Biochemist: The target is small ribosomal subunit protein bS16 from Termititenax: MRYFVEVKFVSVKIKLKRTGKKHQPYYRVIAIDSRKALSSGEYLDNLGFYNPAVKPAAFQVDVEKLQKWQKNGALPSERVAKLLKKAGI

The starting antibody Fv is: VH: QVQLVQSGGEVKKPGASVKVSCKASGYPLTISSLSWVRQAPGQGLEWMGWILNDEGETKYAQKVQGRVSMTIDTHTSTANMELRSLRSDDTAVYYCAKDLIIVDSDGEPSLKMVWGQGTTVTVSS VL: DVVMTQSPLSLPVTLGQPASISCRSSQSLVDSNGNNQLSWFQQRPGQSPRRLIYKASNRVSGVPDRFSGSGSGTDFTLKISRVEAEDVGVYYCMQTLEYPRTFGGGTKVEIK

A model of the two together, with the target as the first chain:
Amino acid sequence: MRYFVEVKFVSVKIKLKRTGKKHQPYYRVIAIDSRKALSSGEYLDNLGFYNPAVKPAAFQVDVEKLQKWQKNGALPSERVAKLLKKAGI
Amino acid sequence: QVQLVQSGGEVKKPGASVKVSCKASGYPLTISSLSWVRQAPGQGLEWMGWILNDEGETKYAQKVQGRVSMTIDTHTSTANMELRSLRSDDTAVYYCAKDLIIVDSDGEPSLKMVWGQGTTVTVSS
Amino acid sequence: DVVMTQSPLSLPVTLGQPASISCRSSQSLVDSNGNNQLSWFQQRPGQSPRRLIYKASNRVSGVPDRFSGSGSGTDFTLKISRVEAEDVGVYYCMQTLEYPRTFGGGTKVEIK
Repeated sequence: MRYFVEVKFVSVKIKLKRTGKKHQPYYRVIAIDSRKALSSGEYLDNLGFYNPAVKPAAFQVDVEKLQKWQKNGALPSERVAKLLKKAGI
Repeated sequence: QVQLVQSGGEVKKPGASVKVSCKASGYPLTISSLSWVRQAPGQGLEWMGWILNDEGETKYAQKVQGRVSMTIDTHTSTANMELRSLRSDDTAVYYCAKDLIIVDSDGEPSLKMVWGQGTTVTVSS
Repeated sequence: DVVMTQSPLSLPVTLGQPASISCRSSQSLVDSNGNNQLSWFQQRPGQSPRRLIYKASNRVSGVPDRFSGSGSGTDFTLKISRVEAEDVGVYYCMQTLEYPRTFGGGTKVEIK
């Protein structure tokens, strides 16, 4: 046992998935099972977007979806965590 | 700019049903979750329920449990709330609302709840 | 369900003077991350509500700094340091810890 604390969705991460056109970075904020083959491109849920190519950078996340995934143990990537912290989350 | 536009007001008799629609627009938006809140005349806000996705994951307030159905069509970005077996105390303004983390025009991130304009439902005999 | 109790019900205030609104919850609103899941909303006459404060004390961008929130656990306060004419309306607290979401009964702020 790695933990005494039961954590649901330990394999699920909240990450940025790059989309958009060449030289125009655009990201979806997704919940993804980190155990699946990443080449499949499958994800569990779309929570929003991040567009760093505009000024000010555009960022939008569905709060109810975020709260659901985090309550069930999903962890944000370092990049997502920084964006959420800037938003006061 | 994210906007929620609701259907027009309705007058209903006790025992009837009402369906209130809420259409989301604004770049880039596809709604997949939404809350509904109502307000009786001269009264406070009452949370009715929430739908998390177009697969029908919902939570309803106990007062309306069994009489309410909420749906989302993510293709059209349109949500519907149906309230059945109407009573006079269902007379209220009905709001759809979406809670977002969003960067505003000043470049500041914030927790913003976007509200529809409200739909007046009057239940009278 | 989490019961939210606001006081006072009505708050007449002289322009330029402070106003203070209390909100109490039937259970702690502290989540597993230590955050107080309490928001304050303002509803001006004839308008949809808008959020002023989230996580008990964080001001939404664009909300004037005369609005501040404080408190933790079960007891929370919204303060308006200097009431202006546009602050007339009804103020609601709402807990965001659990479903169903629940509002306080509202506090009507008016100029006397």

Where do they meet?

Structural biologist: CDR-H3 pairs backbone to backbone with the target's F59 to V63 stretch and reaches nonpolar A87 and I89. Other loops surround charged D62, E64, K65 and K68. Binder residues carry H: or L:, target residues have no prefix, and numbering runs sequentially along each chain. All structures and outcomes here are computed, not measured, and real binding may differ.

Biochemist: I'm considering ordering H:I101T/H:I102V/H:G107Q. Does it bind better or worse than the start?

Structural biologist: Far worse, by prediction, so the start remains our working design. H:I101 lies against F59, V61, V63 and I89, while the other two positions only graze the target. The variant has no reliable pose, but putting polar threonine in that greasy patch is a plausible cause.

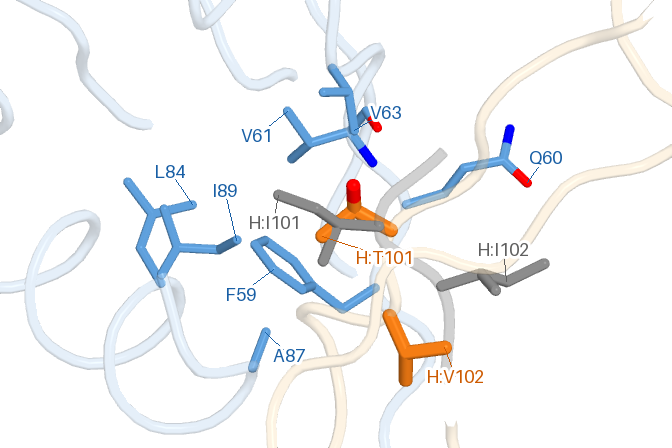
H:I101T/H:I102V laid onto the earlier pose near F59, V61, V63 and I89, with old side chains gray, new ones orange and target residues blue. These views use one predicted model apiece and draw its polar contacts as dashes; the discussion ignores those that don't recur across predictions.

Biochemist: Evaluate H:L52D/L:L97Y against the working design.

Structural biologist: It probably outperforms it, and both mutations carry forward. H:L52 rests against K65 and K68, whereas aspartate forms salt bridges with both, apparently outweighing repulsion from nearby D45. H:D54 also gains a bridge to K65. L:Y97 adds a backbone hydrogen bond to K71, so either mutation could be responsible.

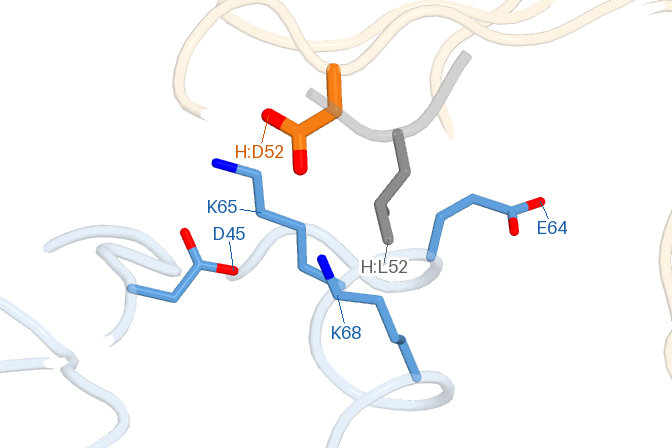
H:L52D beside D45, E64, K65 and K68.

Biochemist: Is it a worse binder after H:D52G/L:R101Y?

Structural biologist: Yes, predicted binding is much worse. Glycine cannot keep the salt bridges to K65 and K68, nor tyrosine the one from L:R101 to E64. No dependable pose emerges, so blaming the lost charges is an inference.

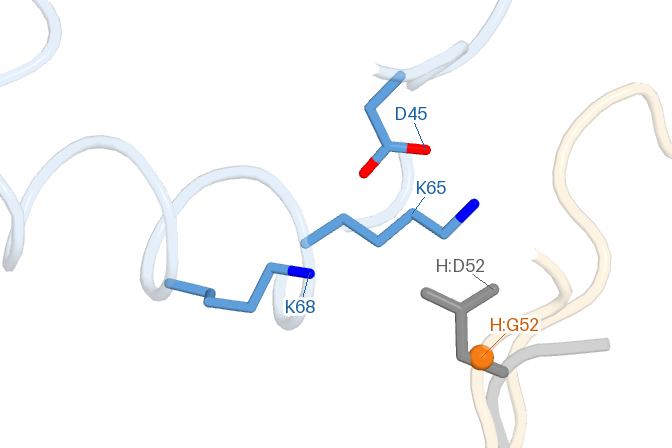
H:D52G with D45, K65 and K68.

Biochemist: Does H:S33T/H:V103I/H:L111M improve on the working design?

Structural biologist: No, modelled binding is on a par, so none is kept. H:T33 retains serine's hydrogen bond to D62, adds one through the backbone, and nestles against D62, E64 and K65. H:M111 reaches I89 as well as V63, while H:I103 holds F59 but loses A58. The added contacts bring no clear net gain.

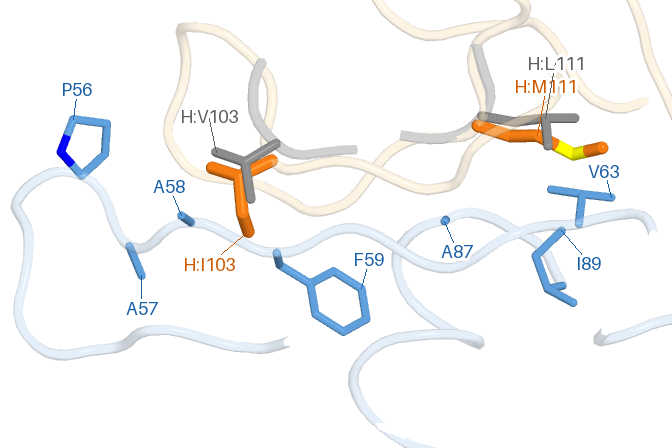
H:V103I/H:L111M near A58, F59, V63 and I89.

Biochemist: How does H:S35D/H:G107Q/H:P109T look for binding?

Structural biologist: Poor; predicted binding deteriorates sharply, and the variant cannot be placed reliably. H:S35 sits at the edge of E64, which might repel an aspartate. H:P109 leans on F59, K86 and A87, and replacing both it and a glycine could reshape CDR-H3.

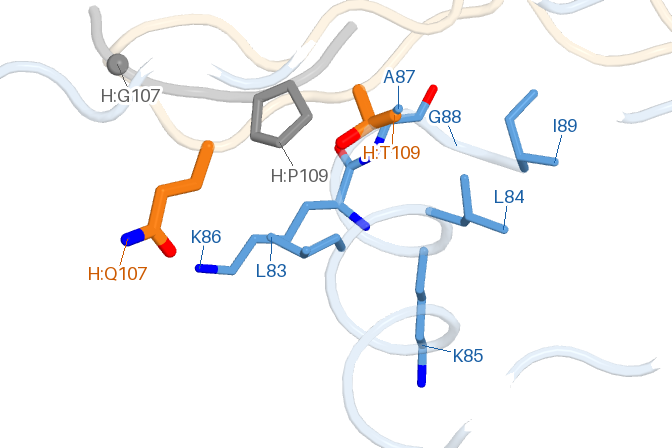
H:P109T/H:G107Q laid onto the earlier pose near L83, K86 and A87.

Biochemist: Tell me what H:D54Y/L:E98Q does to affinity.

Structural biologist: It lowers predicted affinity greatly. H:D54 gives up its salt bridge to K65, and the tyrosine lies against D45 instead. L:Q98 loses a faint contact with K71. Removing an acid near D45 might seem helpful, but a bulky ring may suit this polar corner badly.

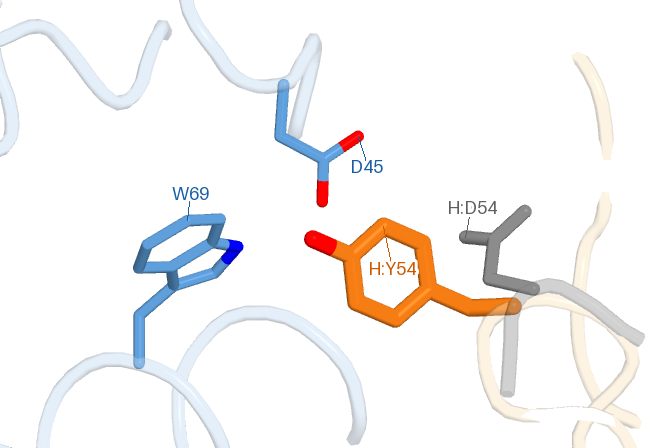
H:D54Y near D45 and W69, with the old binder laid onto the new pose.

Biochemist: Suppose I order H:S32L/H:I101A/L:R101F. Better or worse?

Structural biologist: Worse; binding is expected to drop steeply. The mutations remove the hydroxyl beside K65, most of the side chain covering the F59 patch, and the charge paired with E64. Without a trustworthy pose, I cannot apportion the damage.

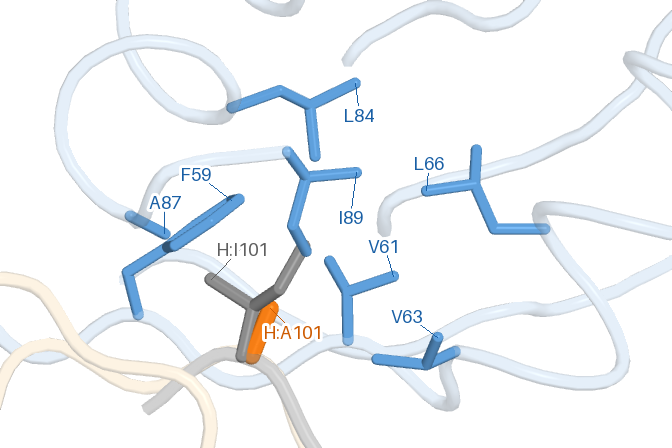
H:I101A among F59, V61, V63, A87 and I89.

Biochemist: Assess H:S33T/H:D99G/H:P109F/L:Y99K against the working design.

Structural biologist: It probably binds better in the model, and becomes the working design. H:F109 keeps proline's contacts and adds L83. L:K99 turns a hydrogen bond with E64 into a salt bridge. H:G99 sheds its packing against V63 but keeps the backbone bond, and H:T33 again tucks against D62, E64 and K65. Better charge matching and nonpolar coverage may both contribute.

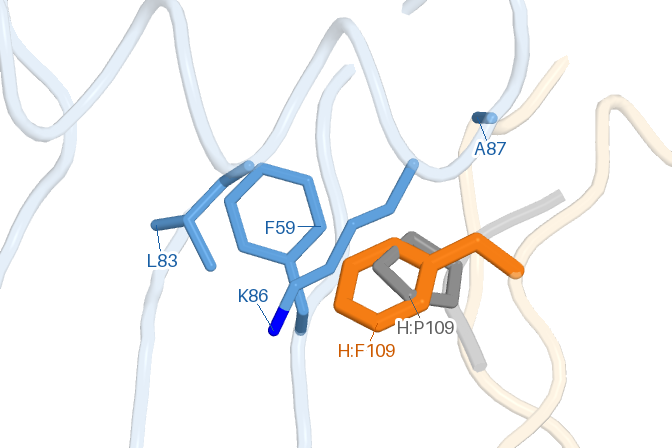
H:P109F with F59, L83, K86 and A87.

Biochemist: Does H:T33N/H:F109V make it a worse binder?

Structural biologist: Yes, far worse in the prediction. Asparagine still hydrogen-bonds to D62 but loses the backbone bond and the close fit against D62 and K65. Nearby, H:D52 and H:N53 let go of K65. Valine falls short of L83. The disturbed polar network may matter, though the two mutations aren't separated.

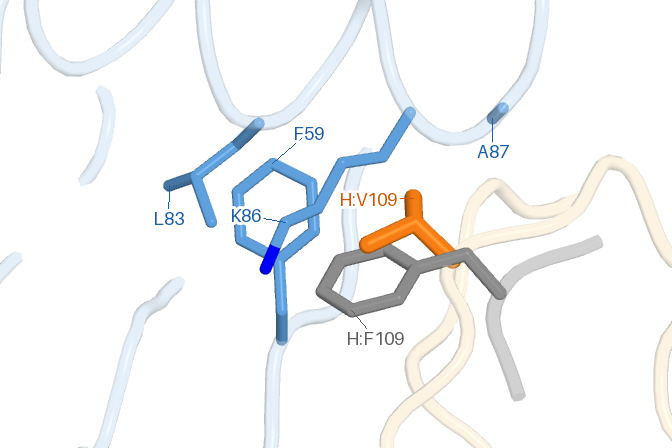
H:F109V with F59, L83, K86 and A87.

Biochemist: Has binding improved with H:D54S/H:S105P/H:L111M?

Structural biologist: Yes, computed binding improves, and all three join the working design. H:S54 trades a salt bridge, by now with K68, for a hydrogen bond to K65, and removes a negative charge near D45. H:M111 adds I89, while H:P105, like serine, only skims P56. That methionine appeared earlier in a neutral step, so charge relief from a small residue is an attractive but unproven explanation.

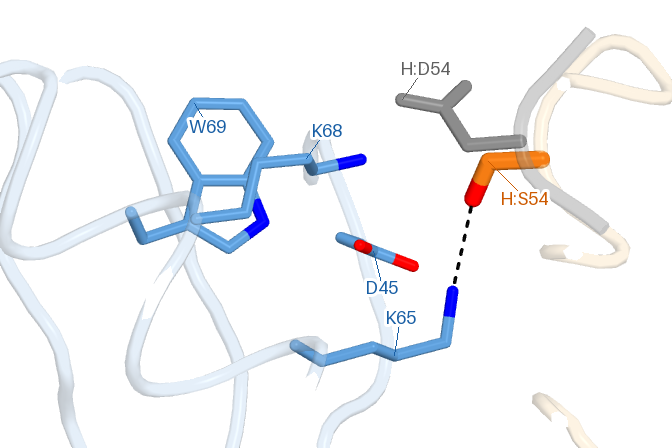
H:D54S near D45, K65, K68 and W69.

Biochemist: How does H:P28Y/H:F109T look?

Structural biologist: Unremarkable, with predicted binding about unchanged, so neither is adopted. H:Y28 exchanges contacts with F49 and Q60 for Y26. H:T109 keeps K86 and A87 but loses F59 and L83. Either the phenylalanine is dispensable or the tyrosine compensates.

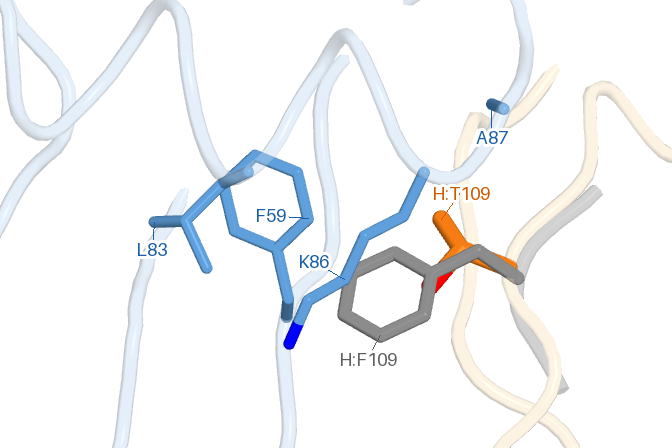
H:F109T with F59, L83, K86 and A87.

Biochemist: What does H:M111Y/L:R101S do to affinity?

Structural biologist: It lowers modelled affinity severely, leaving no credible pose. Serine cannot reproduce the arginine's salt bridge to E64 and probably cannot reach Q67. Tyrosine may also be too bulky where methionine fits against V63 and I89.

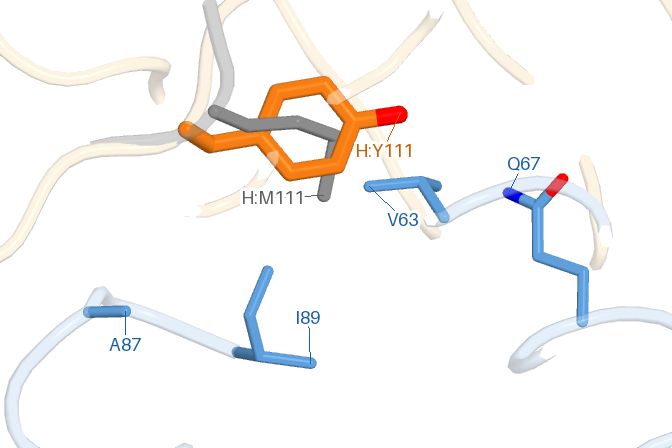
H:M111Y near V63, Q67, A87 and I89.

Biochemist: If I order H:L100Y/H:I102L, should I expect better or worse binding?

Structural biologist: Expect much worse. H:Y100 only brushes the target strand, as leucine does, and H:L102 keeps the contact with Q60. The contacts don't explain this loss.

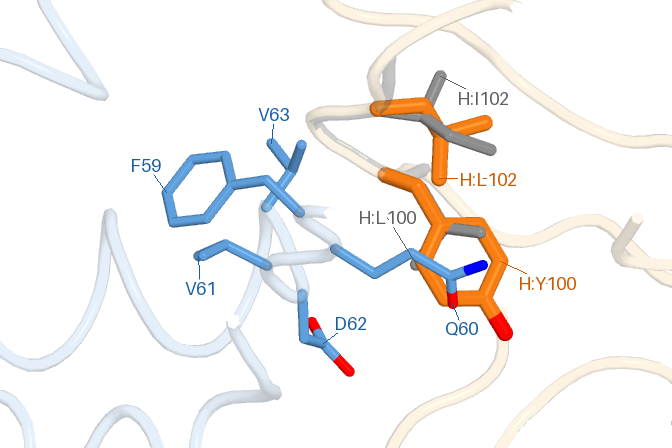
H:L100Y/H:I102L along F59 to V63.

Biochemist: Weigh H:I101M/H:I102R/H:P105L/H:F109D against the working design.

Structural biologist: It probably underperforms by a wide margin, and its placement is uncertain. H:I101 and H:I102 lie along the target strand, and both lose the beta branching that favors an extended backbone. Aspartate also brings charge to the largely nonpolar surface under H:F109. Any of these could hurt.

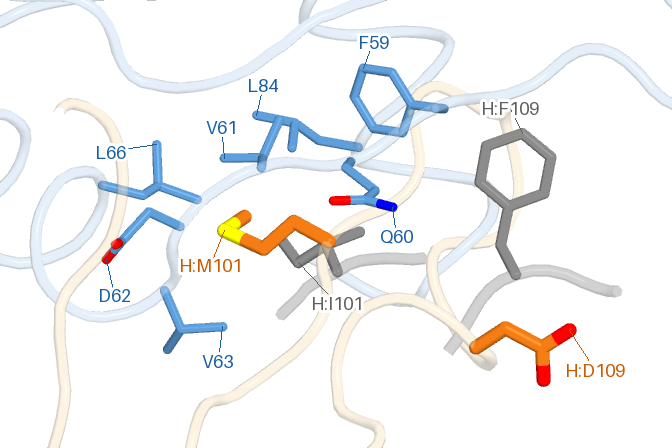
H:I101M/H:F109D laid onto the earlier pose near F59, V61, V63 and L84.

Biochemist: Is binding worse after H:D104S/H:G107L/L:T96D?

Structural biologist: Yes, it is predicted to bind worse. H:L107 settles against P56, H:S104 stays peripheral, and L:D96 keeps the backbone bond to Q67. Although CDR-H1 gains contacts, H:I101 and H:F109 both lose F59, and H:F109 loses L83. The altered loop tip may pull CDR-H3 off its nonpolar patch.

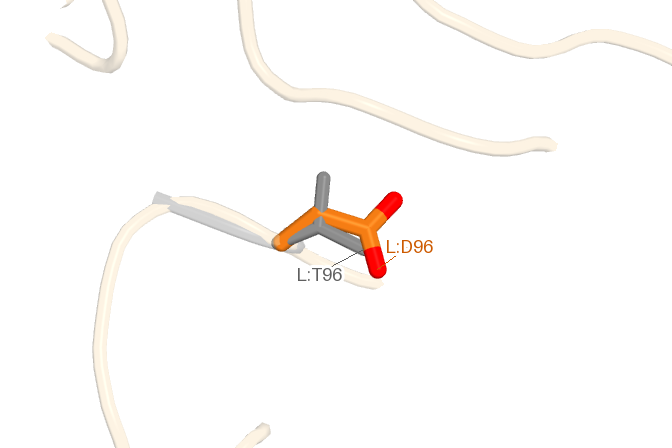
L:T96D, with no target residue close enough to draw.

Biochemist: Compared with the working design, does H:L100V/H:M111F improve binding?

Structural biologist: No, computed binding declines sharply. H:V100 has little contact, and H:F111 meets V63 and I89 just as methionine does. Elsewhere, H:D52 loses K68, H:T33 loses E64, and L:Y54 switches its hydrogen bond from the backbone of A87 to that of G88. This suggests a shift across the interface, perhaps to accommodate the rigid ring.

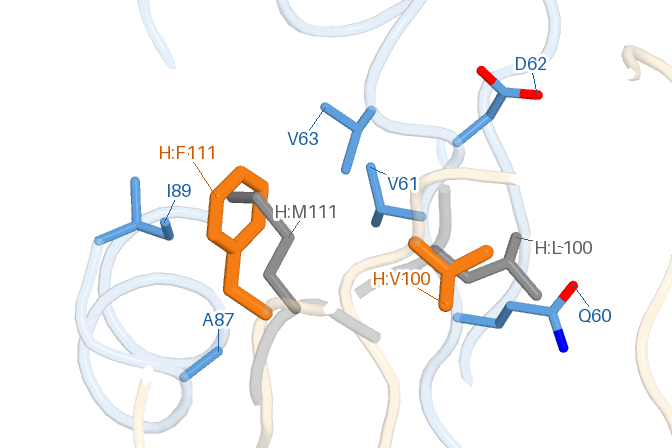
H:M111F/H:L100V near V61, V63, A87 and I89.

Biochemist: Which design comes out best overall?

Structural biologist: The one carrying H:S33T/H:L52D/H:D54S/H:D99G/H:S105P/H:P109F/H:L111M/L:L97Y/L:Y99K. It is predicted to bind far better than the start, with a confidently modelled interface. Its sequence is: VH: QVQLVQSGGEVKKPGASVKVSCKASGYPLTISTLSWVRQAPGQGLEWMGWIDNSEGETKYAQKVQGRVSMTIDTHTSTANMELRSLRSDDTAVYYCAKGLIIVDPDGEFSMKMVWGQGTTVTVSS VL: DVVMTQSPLSLPVTLGQPASISCRSSQSLVDSNGNNQLSWFQQRPGQSPRRLIYKASNRVSGVPDRFSGSGSGTDFTLKISRVEAEDVGVYYCMQTYEKPRTFGGGTKVEIK

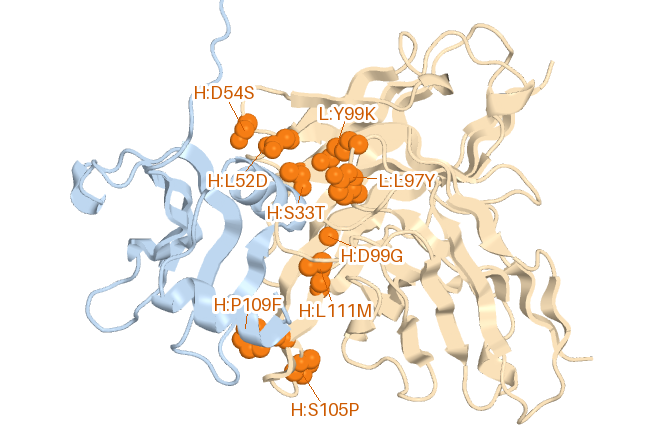
The whole final complex, with the target pale blue, the binder pale orange and side chains that differ from the start as orange spheres.

Biochemist: So what does this target want from a binder?

Structural biologist: The predictions favor a CDR-H3 that pairs with the target's backbone through H:G99 and H:I101, and covers F59, V61, V63 and I89 with nonpolar side chains. That means isoleucine at H:101, valine or isoleucine at H:103, and methionine or leucine at H:111. Phenylalanine at H:109 extends the coverage to L83, though threonine is tolerated in one combination.

They also favor complementary charges beside that patch: H:K98 against D62, L:K99 and L:R101 against E64, and H:D52 between K65 and K68. Small hydroxyl side chains, H:T33 and H:S54, complete that network.

They disfavor variants that replace H:I101, L:R101, H:L100 or H:G107, or put an aromatic ring at H:54 or H:111. Since every step changes several residues together, those warnings rest on combinations, and no single position is tested alone.